Side-chain replacements in a minibinder against a SnoaL-like domain protein

A lone tryptophan, on a strand near several glutamates, marked the binding site on the target, a SnoaL-like domain-containing protein. All structures and outcomes described here came from computation, not experiment.

Target sequence: MTSEAIATVEAYFDAFGTRDMERVLSHFTPEATWTIPGDPALTPWAGSRTGPVEIRQSLTAFFAAVEPLAFELGTMVEVDGRVLAPGWYSSRFHPSGQVLESEMILRFTVADGLIDDYRVFEDSLGITRTHLGDPLTSTPG

Starting binder, 86 residues: EYERDIQINESPERGVGMIKVRARDRRTGDVRFFFAGVSARDADLEEARRRARRIAERSGLSRRDRRVLVALILAAAAIILYLLSR

Modelled complex:
């Protein structure tokens, strides 16, 4: 059985895959929080954001620097009012041109069919090294 | 036993395409989603083929569906590379 919250998350990923910014942002509440781990001085999409204006800034920085090549979401589960989505991705990072393949867990809170909180749990060190062009980038294993 | 929906969306002006697979296990009701982007920044079709195989191997799809997915990724990559070379 697919819950309303999981359907909302699926719709968000449909929009994310098209890179249609207005469509992506339409899935968030006006007060939505958005947290990407990392140092925003090194990876400008990282940090905590609130509301569509700030989330747009993060996504704009992300798509300017990161080329999503593939991603998969495993079975989503709903726990304590949140959706957890295990997954993996392959992305090319610029200006380095390097590709990182890594795993992640995404966490969403959904209110009235809109995302109210988003946080990713991922290898921020590997991402930062790949973005900056560090030849010792981590390989997940 | 599986209910599957495969979509292909392209944006040739941005040099990207997307293949989405939604797979629902009829026994358990579990749903998984797979998205593969196709980009003009791939070095060549051989690199696209290697990426497509790796993507398909991680997908959890049936052997038949994995073969279909690889073929679709390669076709989309070829189309995008052709359109951008004009």
């Amino acid at each position: 059985m697919t819950s309303e919250a999981i359907a909302t998350v699926e719709a968000y990923f449909d929009a994310f895959g098209t890179r249609d910014m207005e469509r992506v942002l339409s899935h968030f509440t006006p007060e939505a929080t958005w947290t990407i781990p990392g140092d925003p001085a090194l990876t400008p999409w990282a940090g905590s954001r609130t509301g569509p204006v700030e989330i747009r800034q993060s996504l704009t920085a992300f798509f300017a620097a990161v080329e999503p090549l593939a991603f998969e979401l495993g079975t989503m589960v709903e726990v304590d009012g949140r959706v957890l989505a295990p997954g993996w991705y392959s992305s090319r990072f610029h200006p380095s041109g390097q590709v990182l393949e890594s795993e992640m867990i995404l966490r969403f809170t959904v209110a009235d069919g809109l995302i109210d909180d988003y946080r990713v749990f991922e290898d921020s060190l590997g991402i930062t090294r790949t973005h900056l062009g560090d030849p010792l980038t981590s390989t997940p294993g | 036993e599986y209910e599957r929906d495969i979509q292909i969306n392209e944006s040739p002006e941005r040099g990207v395409g997307m293949i989405k697979v939604r797979a629902r296990d009829r026994r358990t009701g579990d749903v998984r989603f797979f998205f593969a982007g196709v980009s003009a920044r791939d070095a060549d079709l051989e690199e696209a083929r290697r990426r497509a195989r790796r993507i398909a191997e991680r997908s959890g799809l049936s052997r038949r569906d994995r073969r279909v997915l690889v073929a679709l990724i390669l076709a989309a990559a070829a189309i995008i590379l052709y359109l951008l070379s004009r």

The binder's third strand paired with a target strand, its Phe33, Phe35 and Gly37 forming backbone hydrogen bonds with target Leu73, Phe71 and Leu69. Its second strand faced target Glu10 and Asp14, and its first helix lay against target Trp88. Each variant was made from, and compared with, the best design so far, called the reference. Residues below belong to the binder unless assigned to the target.

(1) The Gly37Phe form was predicted to grip the target more tightly. Glycine had offered only a backbone hydrogen bond to target Leu69. Phenylalanine kept it and laid its ring against target Gly17, Pro68, Leu69 and Phe71, probably burying nonpolar surface between helix and strand. This variant became the reference.

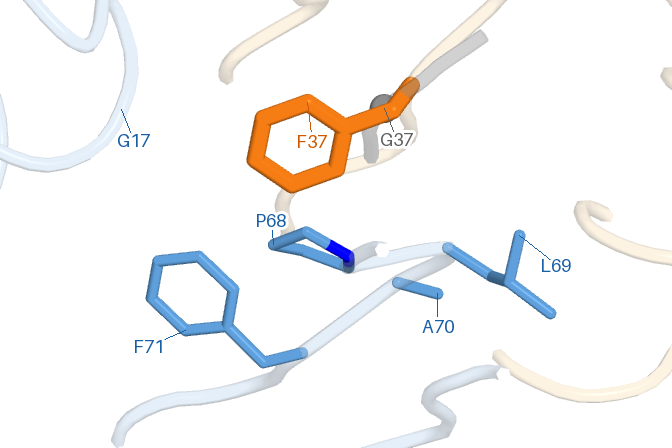
Gly37Phe, with the old residue gray, the new orange, and target Gly17, Pro68, Leu69, Ala70 and Phe71 blue. These views use one predicted model apiece and draw its polar contacts as dashes; the discussion ignores those that don't recur across predictions.

(2) For predicted binding, Arg32Val/Ser59Arg was strongly detrimental. Val32 still touched target Gly74 but lacked the salt bridge to target Glu72. Arg59, in the helix, formed its own bridge to that glutamate, which serine had only grazed, yet this did not rescue the pair.

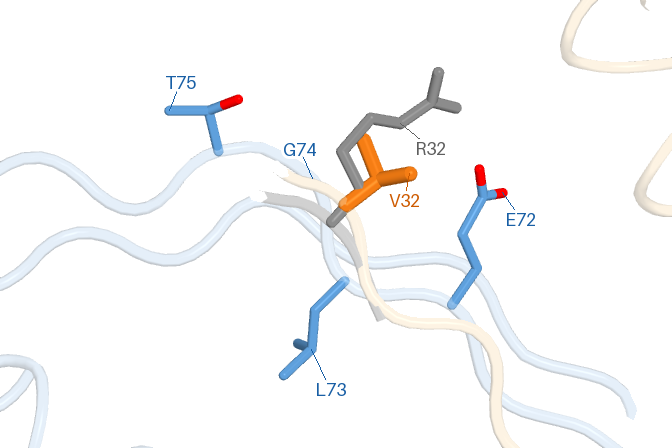
Arg32Val beside target Glu72, Leu73, Gly74 and Thr75.

(3) The computed verdict on Arg14Leu/Arg58Trp was an equivalent binder, so the reference stood. Loop residue 14 lost only marginal contacts. Trp58 exchanged a salt bridge with target Glu101 for packing on target Glu72 and Glu103 while staying against target Trp88, perhaps an even trade.

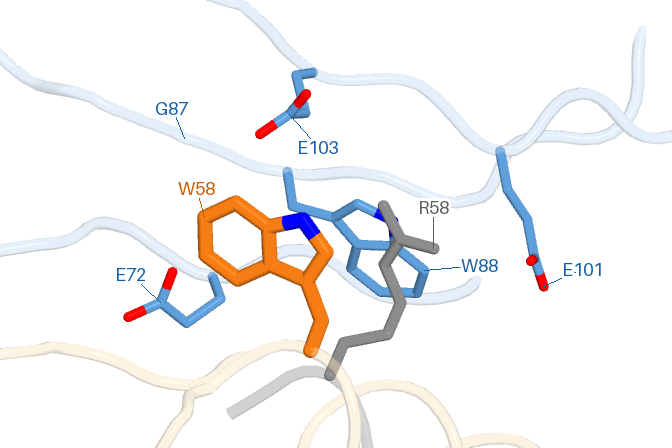
Arg58Trp among target Glu72, Trp88, Glu101 and Glu103.

(4) The Phe33Tyr/Phe34His form was expected to hold the target less tightly. Both strand residues kept their packing and added hydrogen bonds, Tyr33 to target Glu10 and His34 to target Glu72. That second glutamate, however, now paired with Arg58 instead of Arg32. The new bonds may not have repaid the cost of stripping water from polar groups.

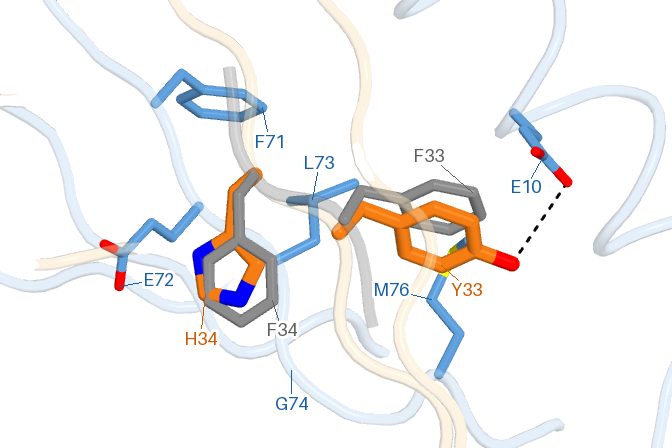
Phe33Tyr/Phe34His near target Glu10, Glu72, Leu73 and Met76.

(5) As far as modelled binding went, Arg32Tyr was detrimental. Arginine had paired with target Glu72 and rested on target Gly74, whereas tyrosine merely brushed them, and Asp30 lost contact with target Thr75. This single replacement suggested that position 32 needed a long, positively charged side chain.

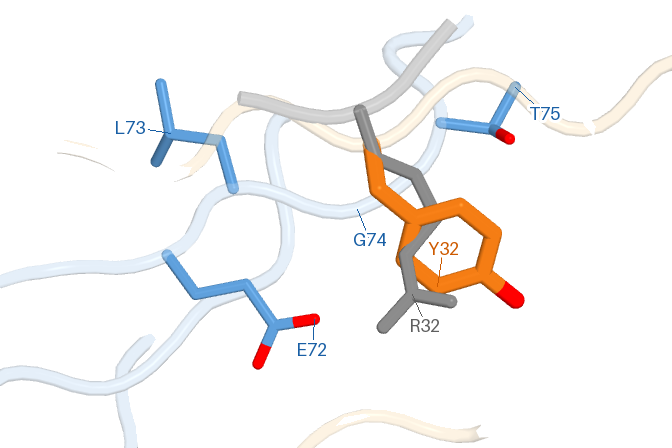
Arg32Tyr opposite target Glu72, Leu73, Gly74 and Thr75.

(6) Asp30Arg/Arg58Pro gave a severely impaired binder in the prediction. Residue 30 still lay on target Thr75, and Pro58 on target Trp88, but the salt bridge to target Glu101 disappeared. Since variant 3 had tolerated that loss, strain from proline in the helix or the charge reversal at position 30 seemed a likelier cause.

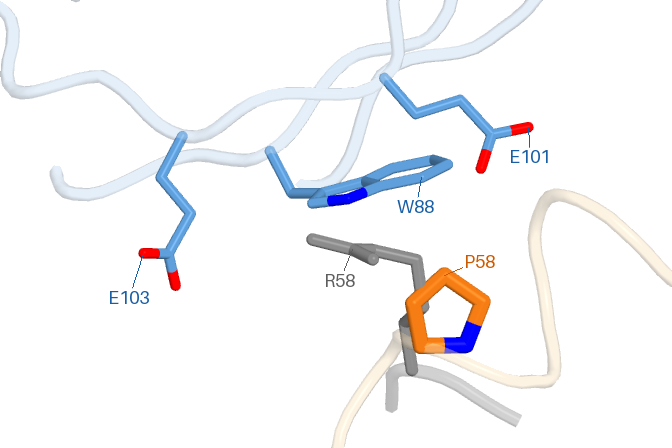
Arg58Pro with target Trp88, Glu101 and Glu103.

(7) The Lys20Arg/Phe37Leu form was predicted to grip about as tightly as the reference, and was not kept. Lys20 had bridged to target Glu10 and Asp14, while arginine reached only the aspartate. Leu37 retained the backbone bond and packed on target Glu67 and Leu69, a smaller patch than the ring had covered. An aromatic group thus appeared dispensable here.

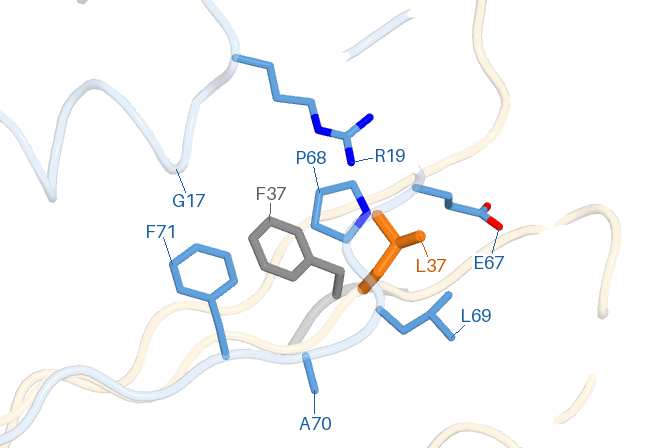
Phe37Leu near target Gly17, Glu67, Pro68, Leu69 and Phe71.

(8) For computed binding, Met18Tyr/Arg51Phe was neutral. Tyr18 stayed on target Gly17 and added a hydrogen bond to the backbone of target Asp14. Phe51 removed a positive charge near target Arg92 and extended its packing from target Leu69 to Ala70, Trp88 and Ser90. Losses elsewhere, including the bridge from Arg54 to target Glu101, may have offset these gains. The reference stood.

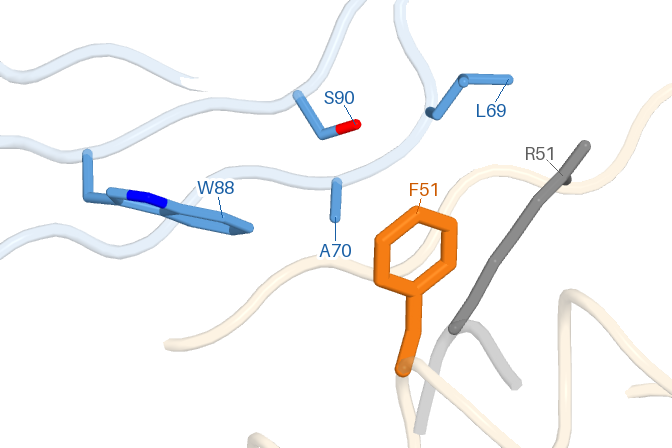
Arg51Phe with target Leu69, Ala70, Trp88 and Ser90.

(9) The predicted verdict on Lys20Ala/Phe33Met was an improved binder. Ala20 gave up the salt bridges to target Glu10 and Asp14, but Arg22 took over the aspartate. Met33 kept the backbone bond and the packing on target Glu10 and Leu73, though not on target Met76. These contacts did not readily explain the gain. Both replacements were carried forward.

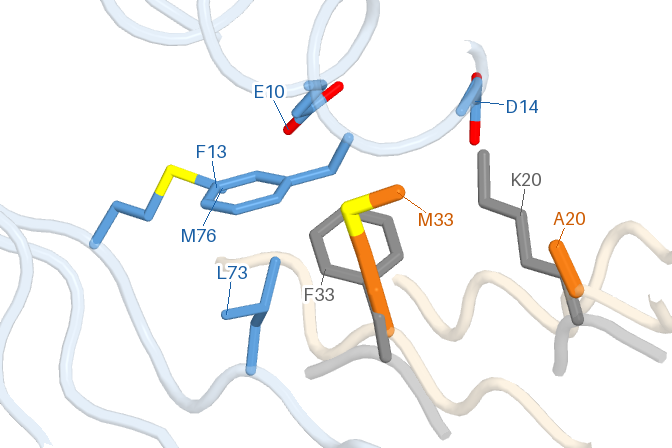
Lys20Ala/Phe33Met facing target Glu10, Phe13, Asp14, Leu73 and Met76.

(10) The Arg32His/Phe37His form had a looser predicted grip. His32 lost the salt bridge to target Glu72. His37 hydrogen-bonded to the backbone of target Gly17 but no longer packed on target Leu69 or Phe71. Either the missing charge or the more polar ring could have been responsible.

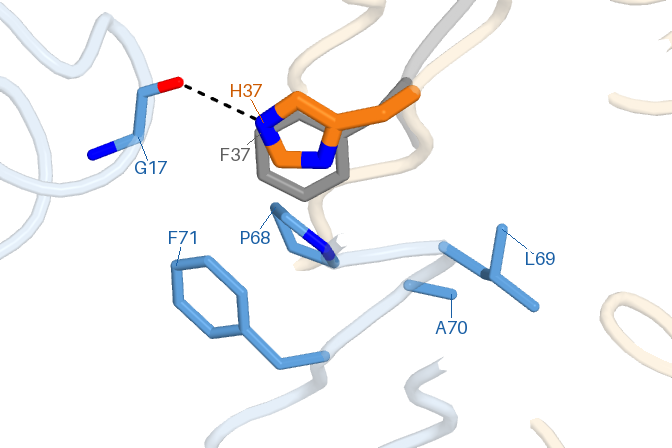
Phe37His beside target Gly17, Pro68, Leu69, Ala70 and Phe71.

(11) In terms of expected binding, Ser11Asp/Ile55Leu was beneficial. Residue 11, in the first strand, made no lasting target contact in either form. In the helix, isoleucine had touched only target Ala70, whereas leucine also reached target Phe71, Glu72 and Trp88. Better packing was a plausible cause, although Leu55 was not tested alone. Both entered the reference.

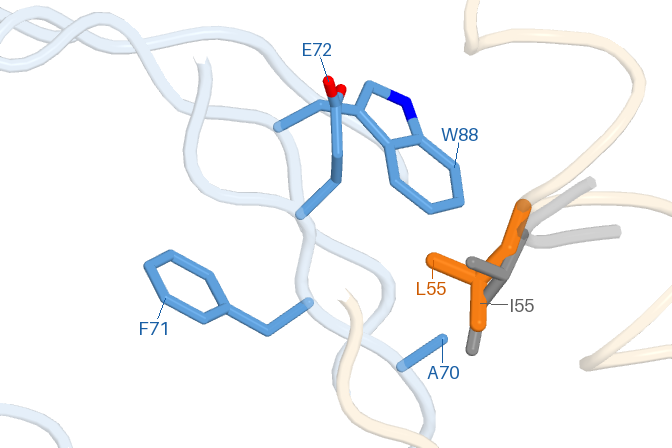
Ile55Leu among target Ala70, Phe71, Glu72 and Trp88.

(12) Arg32Thr/Phe35Leu was computed to be a greatly impaired binder. It could not be placed reliably on the target, so its new contacts were unknown. The replacements removed both the arginine that had paired with target Glu72 and the ring that had rested on target Phe71.

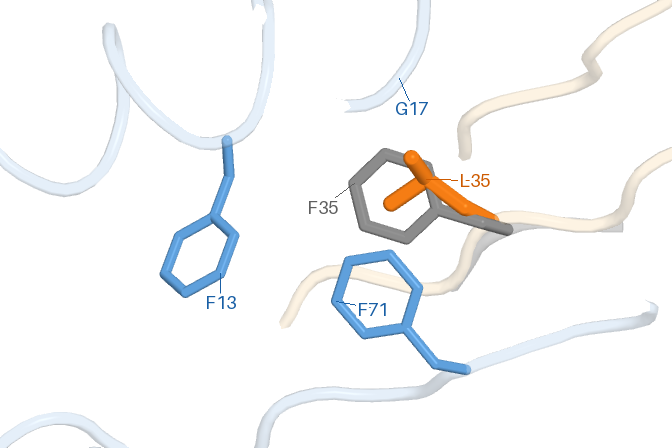
Phe35Leu with target Phe13, Gly17 and Phe71.

(13) The Phe34Leu/Arg54Asp form was predicted to grip far less tightly. Leu34 still lay against target Glu72, but Asp54 lost arginine's packing on target Trp88 and its salt bridge to target Glu101. A short acidic side chain probably suited this acidic neighbourhood poorly, though losing the ring at position 34 may also have mattered.

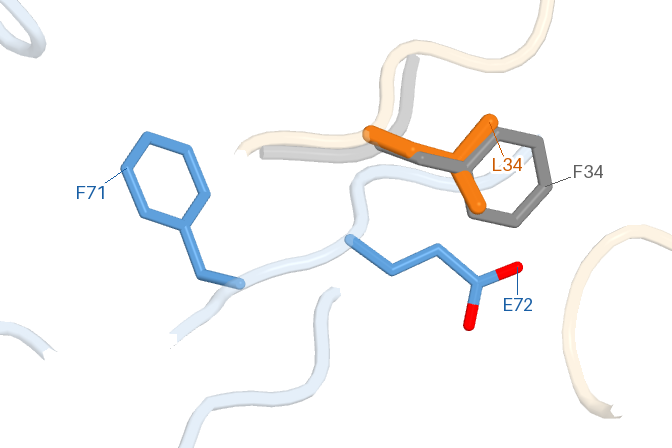
Phe34Leu next to target Phe71 and Glu72.

(14) For modelled binding, Val16Arg/Ala20Arg was beneficial. Neither of these second-strand positions had been in stable contact with the target. Arg20 now formed a salt bridge with target Asp14, and Arg16 lay against target Arg19 despite their like charges. Phe37 also gained contact with target Gly17 and Ala70. The broader interface may have outweighed the repulsion, and the pair was carried forward.

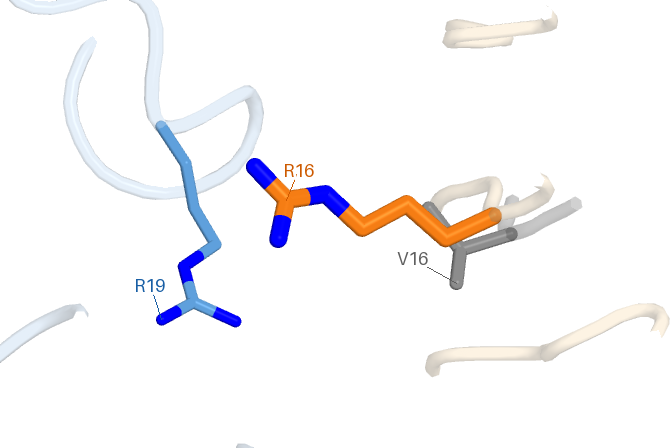
Val16Arg beside target Arg19.

(15) The computed verdict on Arg16Val/Met33Phe was an impaired binder. Val16 lost contact with target Arg19, while Phe33 met target Glu10 and Leu73 just as methionine had. The result supported keeping Arg16 and Met33 together without showing which mattered more.

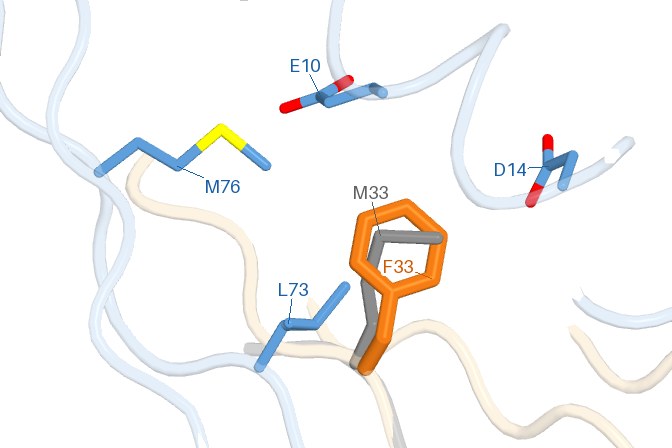
Met33Phe near target Glu10, Asp14, Leu73 and Met76.

(16) The Arg22Asn/Arg32Glu form was expected to grip less tightly. Asn22 lost the salt bridge to target Glu10, although Arg24 gained one there. Glu32 put a negative charge beside target Glu72, presumably turning an attraction into a repulsion. Neither replacement was kept.

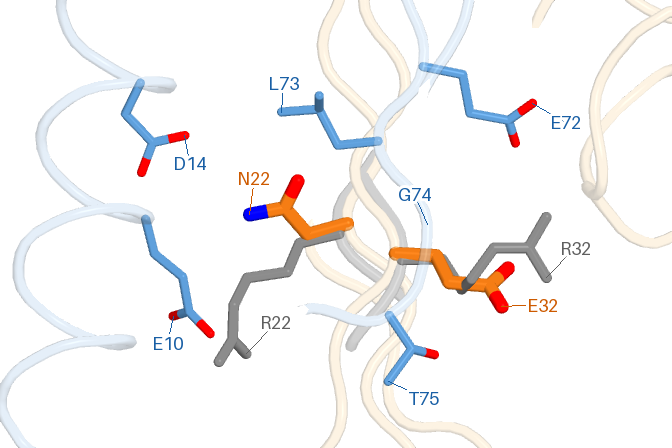
Arg22Asn/Arg32Glu opposite target Glu10, Asp14, Glu72 and Gly74.

The best design was variant 14, predicted to bind far better than the starting binder. Relative to the start, it carried Ser11Asp/Val16Arg/Lys20Arg/Phe33Met/Gly37Phe/Ile55Leu.

Final sequence: EYERDIQINEDPERGRGMIRVRARDRRTGDVRMFFAFVSARDADLEEARRRARRLAERSGLSRRDRRVLVALILAAAAIILYLLSR

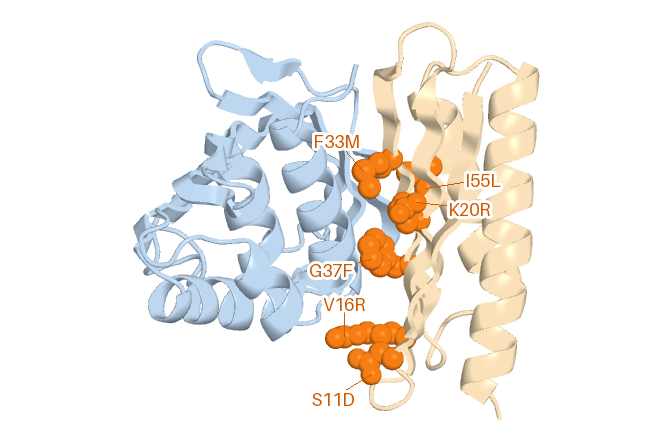
The final complex, with the target pale blue, the binder pale orange and the side chains that differ from the start as orange spheres.

Against this target, the predictions favored a strand paired through positions 33, 35 and 37 with the backbone of target Leu73, Phe71 and Leu69. Its preferred side chains were hydrophobic: methionine at 33 and phenylalanine at 34, 35 and 37, with leucine apparently tolerated at 37. In the helix, they favored leucine at 55 against target Ala70 and Trp88.

Around this core, the predictions favored arginines facing the target's acids: position 32 to target Glu72, 54 to target Glu101, 22 to target Glu10 and, less strictly, 20 to target Asp14. Arg16 belonged to the best combination too. Only the preferences for Phe37 and Arg32 were tested by single replacements, and the rest were inferred from pairs. Every variant lacking Arg32 fared worse, making its removal the clearest change to avoid. With less certainty, the predictions also disfavored polar rings along the paired strand, an acid at 54 and proline in the contacting helix.